User: The target is a BON domain-containing protein from Nitrogeniibacter.

Target sequence: MNTRLAYAAVLVTTAAAFGLARPVSAGDAGSFYRMAMSEAAADAAIKGKVEAVLAMERTLHGTDILVDVKGGVILLSGEVDTAGQRDKAGRLASGVEGVKKVMNELMVGEHG

Starting nanobody: DVQLVESGGGLVQAGGSLRLSCAASGFTLSDNSMYWGRQAPGKGREWVSGIHHYFGIKAYASSVKGRFTISRDNAKNTLYLQMNNLKPEDTALYYCVKAVSIVDEDGNVVTLSHYWGQGTQVTVSS

In silico complex, binder last:
């Protein structure tokens, strides 16, 4: 986690792999442009990563999985076809950095 | 004993609205994740909407998002589904569903099974 650049808010990064970094003032010449990430911003980043991991998994293609994140807790909602898919989605979500807990509430559907 | 009693179904013209109710007994509704499911003629059961007990997060199947609203009244131990702009493809038997979950070794919650009510019929004519 480095030195330079950044988007979004991108205004800063505090020294070293952050623990909770406090914002650095704009007067820190040559320092990392840093912003303390809000809980909502951290949750949005986690949500995107979880969604990406689920979307890349072939065995979950065609399922309708909804991801919500609050305070690092993941909620998986919607429907999958098999218990294996439910369990796979939960495992993939739990492996994402920053995830504290997974609430795997996927319904395994019945096909008529 | 868990009981889920749905009501509020009926016949309605396309574009119309209905509000479904689910009276729950044998458990505290707000302590449990609750769903609405449906079964259209000749099809399997499908998840429609859920309300998560933690944080009260609401989720909707893409086919109903923007038209249906899940809610609950904790004092009455009752779950609701407000259905607006109904379409013929919404015709189904609608079920109130209670999630049955476990906590695994890592502290994660997994929903393993469900209690289903008897259902209330919604028929949308074109």
């Amino acid at each position: 986690m480095n030195t330079r650049l950044a988007y979004a808010a991108v205004l800063v990064t505090t020294a070293a792999a952050f623990g909770l970094a406090r914002p650095v003032s704009a007067g820190d010449a040559g320092s990392f442009y840093r912003m303390a990430m809000s809980e909502a911003a951290a949750d949005a980043a986690i949500k995107g990563k979880v969604e990406a991991v689920l979307a890349m998994e072939r065995t979950l293609h065609g399922t309708d999985i909804l991801v919500d994140v609050k305070g690092g807790v993941i909620l998986l909602s919607g429907e999958v076809d098999t218990a294996g898919q439910r369990d796979k989605a939960g495992r993939l979500a739990s492996g994402v950095e920053g995830v504290k807990k997974v609430m795997n509430e996927l319904m395994v559907g019945e096909h008529g | 004993d868990v009981q889920l009693v749905e009501s509020g179904g009926g016949l309605v013209q396309a574009g119309g609205s209905l509000r479904l109710s689910c009276a729950a007994s044998g458990f505290t509704l707000s302590d449990n994740s609750m769903y609405w499911g449906r079964q259209a003629p000749g099809k399997g059961r499908e998840w429609v909407s859920g309300i998560h007990h933690y944080f009260g997060i609401k989720a909707y199947a893409s086919s109903v998002k923007g038209r249906f609203t899940i809610s609950r009244d904790n004092a009455k131990n009752t779950l609701y589904l407000q259905m607006n702009n109904l379409k013929p493809e919404d015709t189904a038997l609608y079920y109130c569903v209670k999630a049955v979950s476990i906590v695994d070794e890592d502290g994660n919650v997994v929903t393993l099974s469900h209690y289903w009510g008897q259902g209330t019929q919604v028929t949308v004519s074109s």

Model: All structures and binding effects here are computed predictions, not measurements.

User: Numbering each chain sequentially, what does the binder mutation F to T at position 55 do?

Model: Predicted affinity falls. In CDR2, the binder's F55 rests against the target's K70, whereas threonine makes no lasting contact. It is probably too short to reach the lysine's hydrocarbon stem. The starting design remains the baseline.

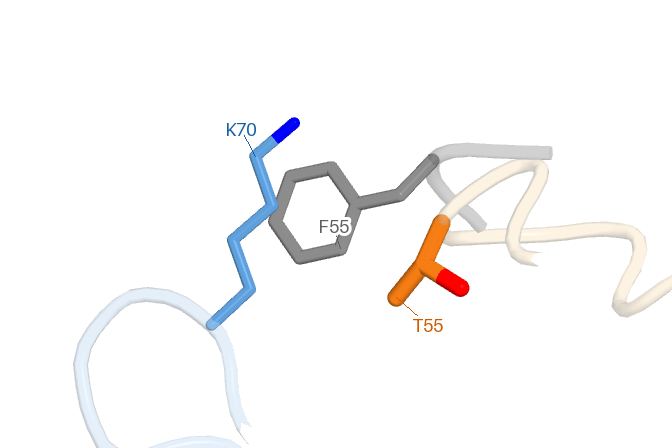
F to T at position 55 beside target K70, with the old side chain gray, the new one orange and target residues blue. In every panel, a dashed line is a polar contact in that particular model; a bond that most other predictions lack is treated as absent in the text.

User: What about H to M at position 52, F to L at 55, I to D at 57 and T to S at 111?

Model: The modelled interaction gets much weaker, and the binder cannot be placed reliably. In the baseline, binder H52 hydrogen-bonds to target E105, and binder I57 lies against target D68 and L75. Methionine cannot replace that bond, and aspartate might repel D68, but the four effects are inseparable here.

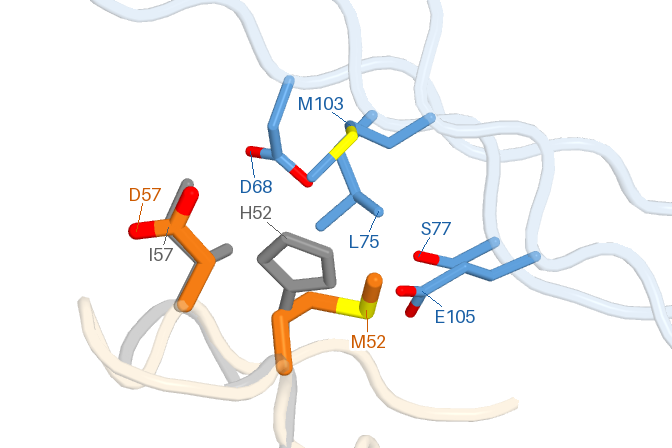
H to M at position 52 and I to D at 57, overlaid on the earlier pose near target D68, L75 and E105.

User: And Y to F at position 35, Y to N at 54, I to F at 57 and G to H at 107?

Model: Predicted affinity is about level, so the baseline stays. Binder F35 still meets target M107 but loses the hydrogen bond to the E105 backbone. Binder N54 lets go of target M103, binder F57 adds contact with target K70, and position 107 remains peripheral. Gains and losses may cancel.

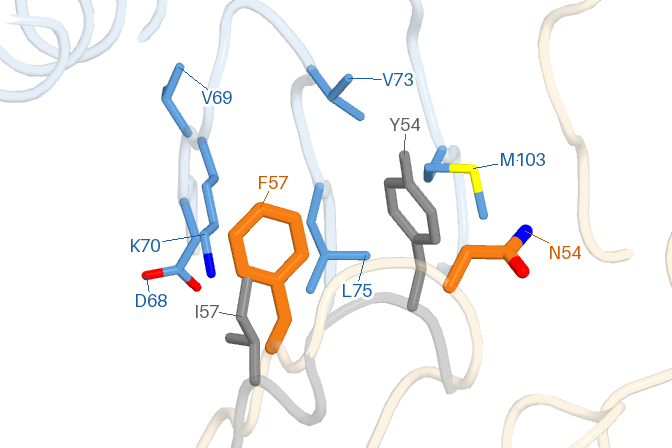
I to F at position 57 and Y to N at 54, with target D68, K70, L75 and M103.

User: What does T to I at position 111 do alone?

Model: The predicted effect is strongly negative, with no dependable binding arrangement. In CDR3, binder T111 hydrogen-bonds through its backbone to target R86 and N104 and sits against target E105. Isoleucine has the same backbone, so its extra bulk or missing hydroxyl probably suits this close, polar site poorly.

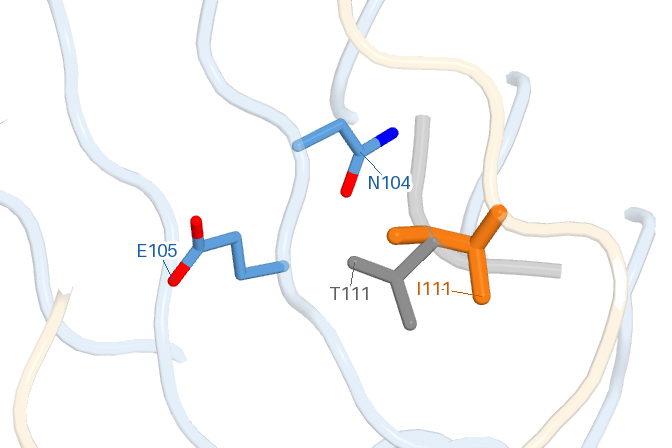
T to I at position 111, overlaid on the earlier pose beside target N104 and E105.

User: How do H to W at position 52 and V to Y at 109 fare?

Model: The calculation disfavors the pair. Binder Y109 preserves the backbone pairing with target V102 and N104. Binder W52 touches target L75, S77 and E105 but lacks histidine's hydrogen bond to E105. That loss may contribute, even though binder Y35 and T111 gain bonds to the same glutamate.

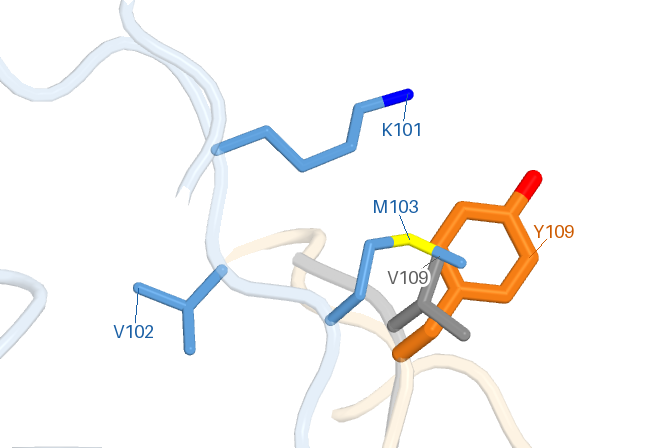
V to Y at position 109, with target K101, V102 and M103.

User: What about Y to E at position 54 with F to L at 55?

Model: Predicted affinity rises, and this variant becomes the baseline. Binder E54 keeps tyrosine's contact with target M103 and adds a salt bridge to target K101. Binder L55 only grazes target K70 and V73. The charge pairing is the likelier explanation, although neither mutation is isolated.

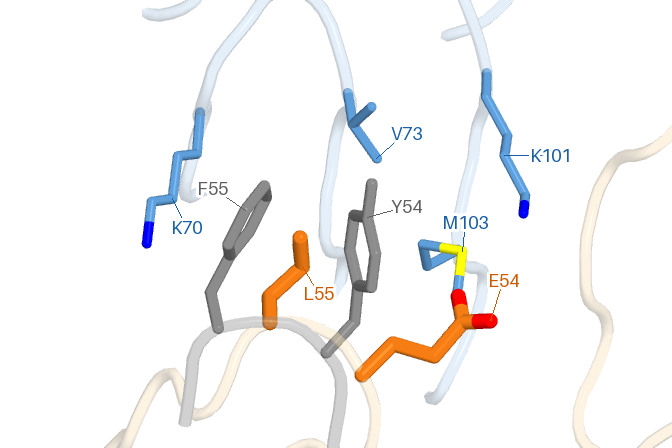
Y to E at position 54 and F to L at 55, with target K70, V73, K101 and M103.

User: And Y to T at position 35 with N to Y at 108?

Model: Predicted affinity falls sharply, leaving the binder's placement uncertain. In the baseline, binder Y35 and N108 hydrogen-bond to the target backbone at E105 and V102, respectively. Threonine may be too small to cover target M107 as Y35 does, or tyrosine too large for position 108.

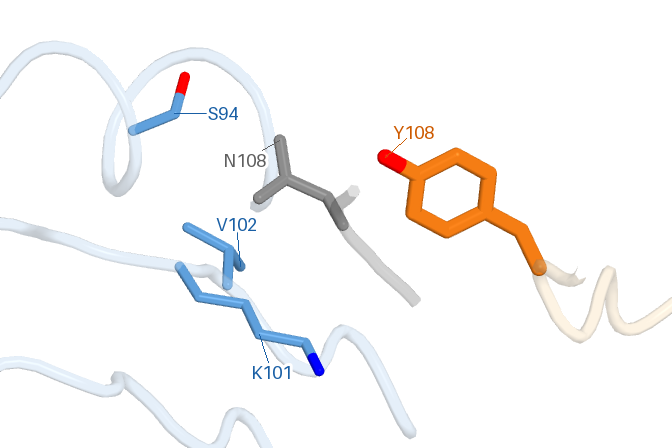
N to Y at position 108, overlaid on the earlier pose near target S94, K101 and V102.

User: What happens with Y to H at position 35?

Model: The predicted effect is neutral, and the baseline keeps tyrosine. Histidine at this CDR1 position retains contact with target M107 but drops the bond to the E105 backbone, while binder L55 gains a backbone hydrogen bond to target K70. As with phenylalanine earlier, tyrosine's hydroxyl appears dispensable.

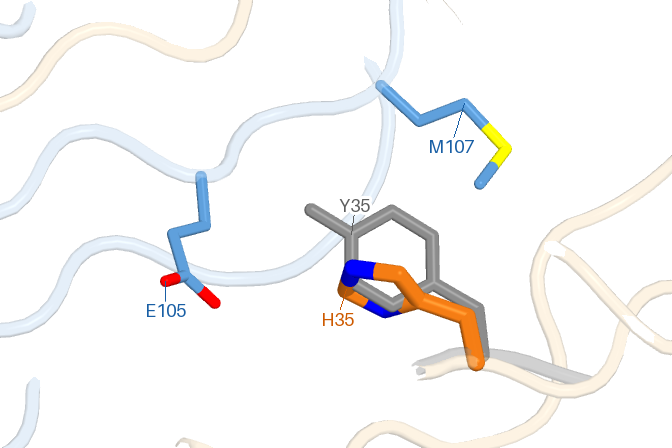
Y to H at position 35, with target E105 and M107.

User: How about S to Y at position 33 and N to E at 108?

Model: This variant is heavily disfavored by the calculation. Binder E108 still bonds to the target's V102 backbone and also touches K101. However, binder Y33 loses serine's hydrogen bond to target E105, and binder Y35 and H52 lose theirs too. Binder S101 and T111 form new ones, apparently without compensating. The bulky ring may disrupt the arrangement around this glutamate.

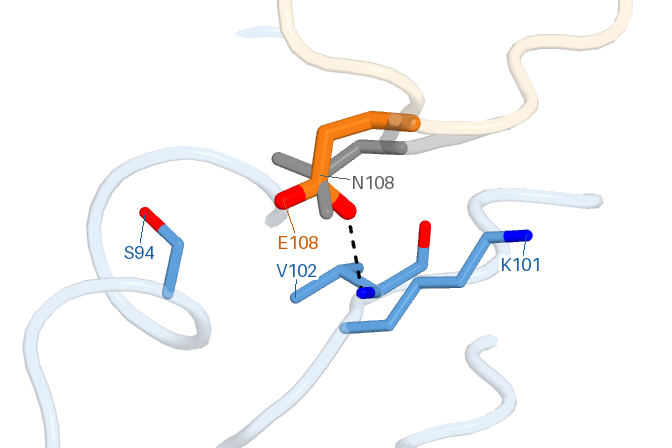
N to E at position 108, with target S94, K101 and V102.

User: What does H to M at position 52 do by itself?

Model: The modelled interaction gets weaker. Binder M52 fits against target L75, M103 and E105, but histidine's hydrogen bond to E105 is gone. As in the tryptophan variant, binder Y35 and T111 gain bonds to that glutamate, yet a donor at position 52 seems to matter more.

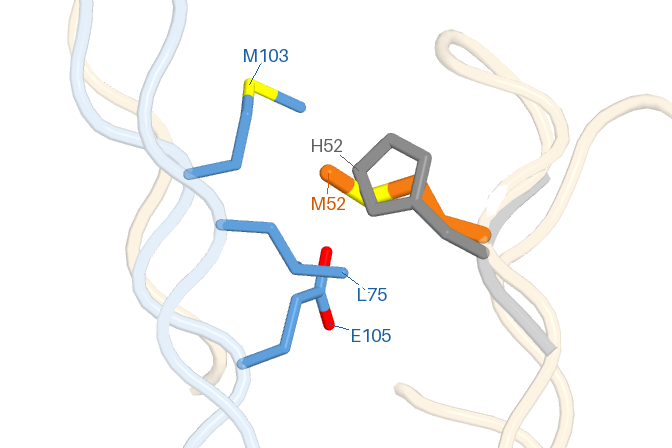
H to M at position 52, with target L75, M103 and E105.

User: And I to M at position 57, G to E at 107, V to I at 109 and T to I at 111?

Model: Predicted affinity falls steeply, and no trustworthy complex emerges from which to read new contacts. Isoleucine at binder position 111 does similar damage alone, making it the main suspect. Any effect of the other mutations is obscured.

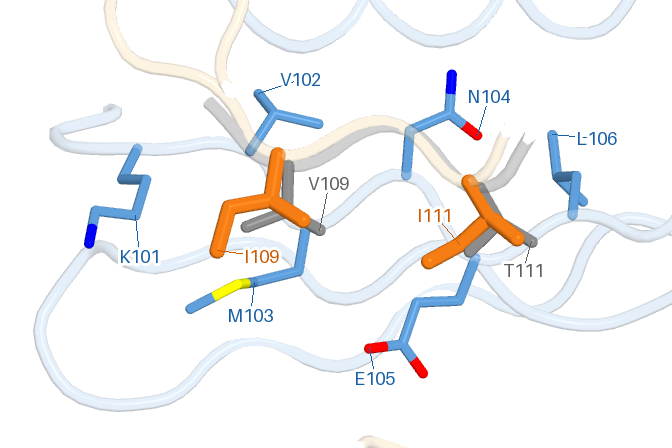
V to I at position 109 and T to I at 111, along target K101 through L106.

User: What about V to I at position 110?

Model: The modelled interaction is essentially unchanged, so valine stays. Either binder side chain leans on R86 in a target helix, and the added carbon finds no new partner. Binder L55 gains a backbone bond to target K70, without evident benefit.

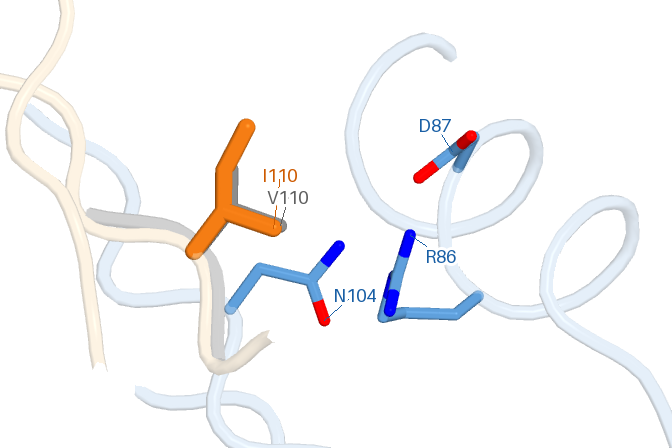
V to I at position 110, with target R86, D87 and N104.

User: How do E to Y at position 54, V to I at 109, L to A at 112 and H to Y at 114 fare?

Model: Their predicted effect is negative. Binder Y114 adds hydrogen bonds to the target backbone at L106 and V108, binder I109 reaches target K101, and position 112 stays marginal. Against that, binder Y54 gives up the salt bridge to K101, and binder T111 loses contact with target E105. This fits a useful role for the salt bridge without proving it.

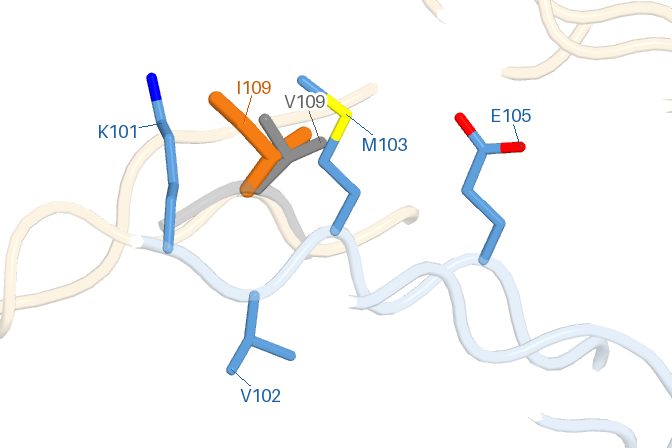
V to I at position 109, with target K101, V102, M103 and E105.

User: And V to L at position 109?

Model: Predicted affinity holds about steady, and the baseline is retained. Binder L109 keeps the backbone bonds to target V102 and N104 and the contact with M103, and additionally touches E105. Pairing with this target strand seems to matter more than the exact aliphatic side chain.

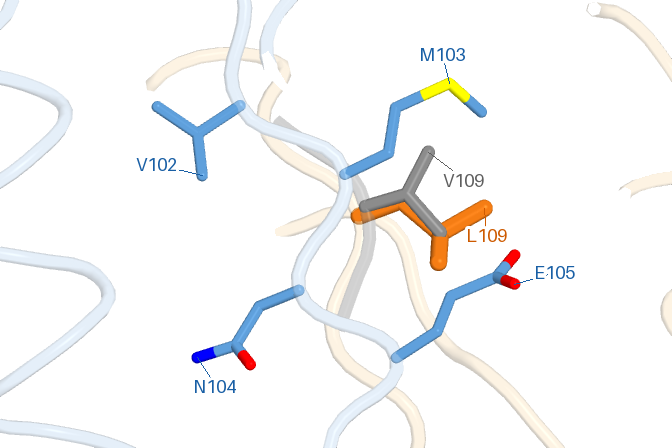
V to L at position 109, with the old binder overlaid on the new pose beside target V102 through E105.

User: What does H to N at position 52 do?

Model: The modelled interaction gets stronger, and N52 joins the baseline. Asparagine keeps the hydrogen bond to target E105 and the contact with L75 while also meeting M103. Nearby, binder L55 settles against target K70 and V73 and bonds to K70 through its backbone. A smaller donor may let CDR2 sit closer while preserving the bond that methionine and tryptophan lose.

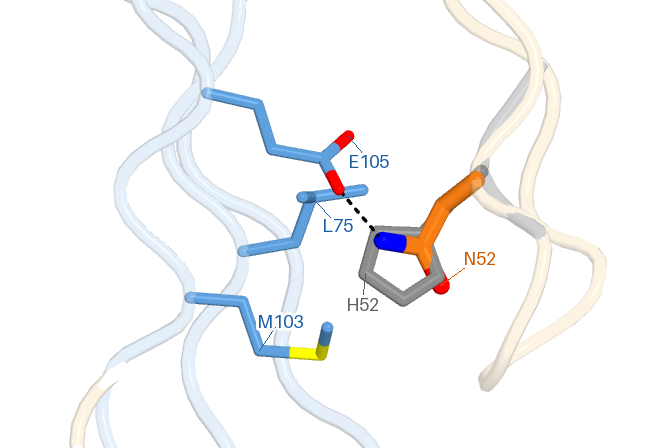
H to N at position 52, with target L75, M103 and E105.

User: What about Y to K at position 35, N to D at 52, A to G at 59 and G to F at 107?

Model: Predicted affinity falls. Binder D52 puts a negative charge beside target E105 in place of a hydrogen bond, a plausible cause. Binder K35 keeps the bond to that residue's backbone, binder G59 loses faint contacts with target L66 and S77, and binder F107 only brushes target K101. The binder's R45 also loses a salt bridge to target E110, and its L55 loses the bond to target K70.

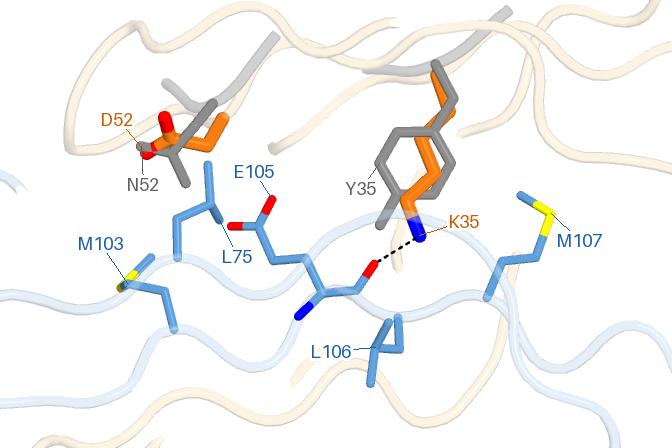
N to D at position 52 and Y to K at 35, with target L75, M103, E105 and M107.

User: And Y to H at position 35, H to Y at 53, V to T at 110 and L to V at 112?

Model: The calculation favors this variant, and all four mutations enter the baseline. Binder Y53 reaches target M103, where histidine has no stable contact, and binder T110 touches target N104 as well as R86. Binder H35 still covers target M107, while binder V112 hardly engages. Since H35 alone is neutral in an earlier variant, positions 53 and 110 are plausible contributors, though neither is isolated.

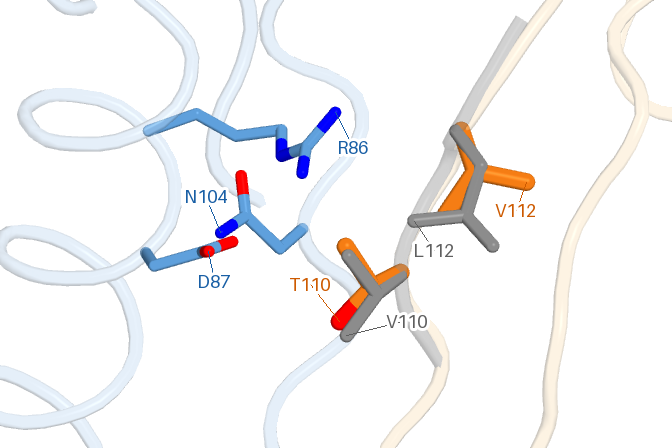
V to T at position 110 and L to V at 112, with target R86, D87 and N104.

User: Which design is best overall?

Model: That latest baseline, whose predicted affinity is far above the starting design's. It carries H35, N52, Y53, E54, L55, T110 and V112.

Final sequence: DVQLVESGGGLVQAGGSLRLSCAASGFTLSDNSMHWGRQAPGKGREWVSGINYELGIKAYASSVKGRFTISRDNAKNTLYLQMNNLKPEDTALYYCVKAVSIVDEDGNVTTVSHYWGQGTQVTVSS

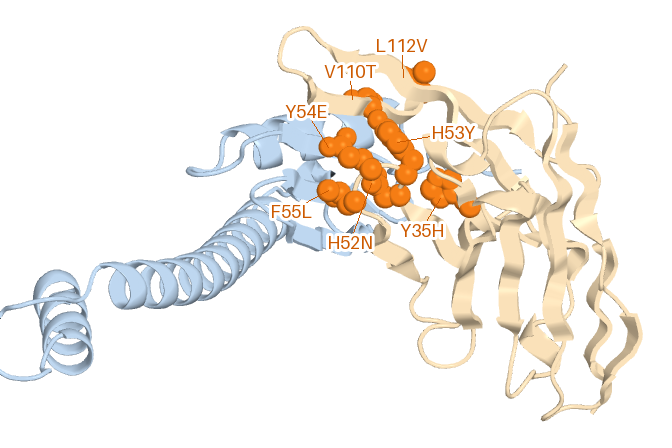
The whole final complex, with the target pale blue, the binder pale orange and side chains that differ from the start as orange spheres.

User: What does this target want from a binder?

Model: The predictions favor small hydrogen-bond donors around target E105, with serine at binder position 33 and asparagine at 52. They also favor CDR3 backbone pairing with target V102 and N104, through valine or leucine at 109 and threonine at 111, supported by binder N108.

Around that core, the preferred binder offers an acidic E54 to target K101, Y53 to target M103, L55 to target K70 and V73, and T110 to target R86 and N104. A ring at binder position 35 joins the binder's W47, H114 and W116 around target M107, although those tryptophans are never varied.

The calculations argue against isoleucine at binder position 111, threonine at 55 and losing the hydrogen bond at 52. With less certainty, because the mutations come in groups, they also disfavor bulk at 33, threonine at 35, tyrosine at 108 and acidic side chains facing target E105 or D68.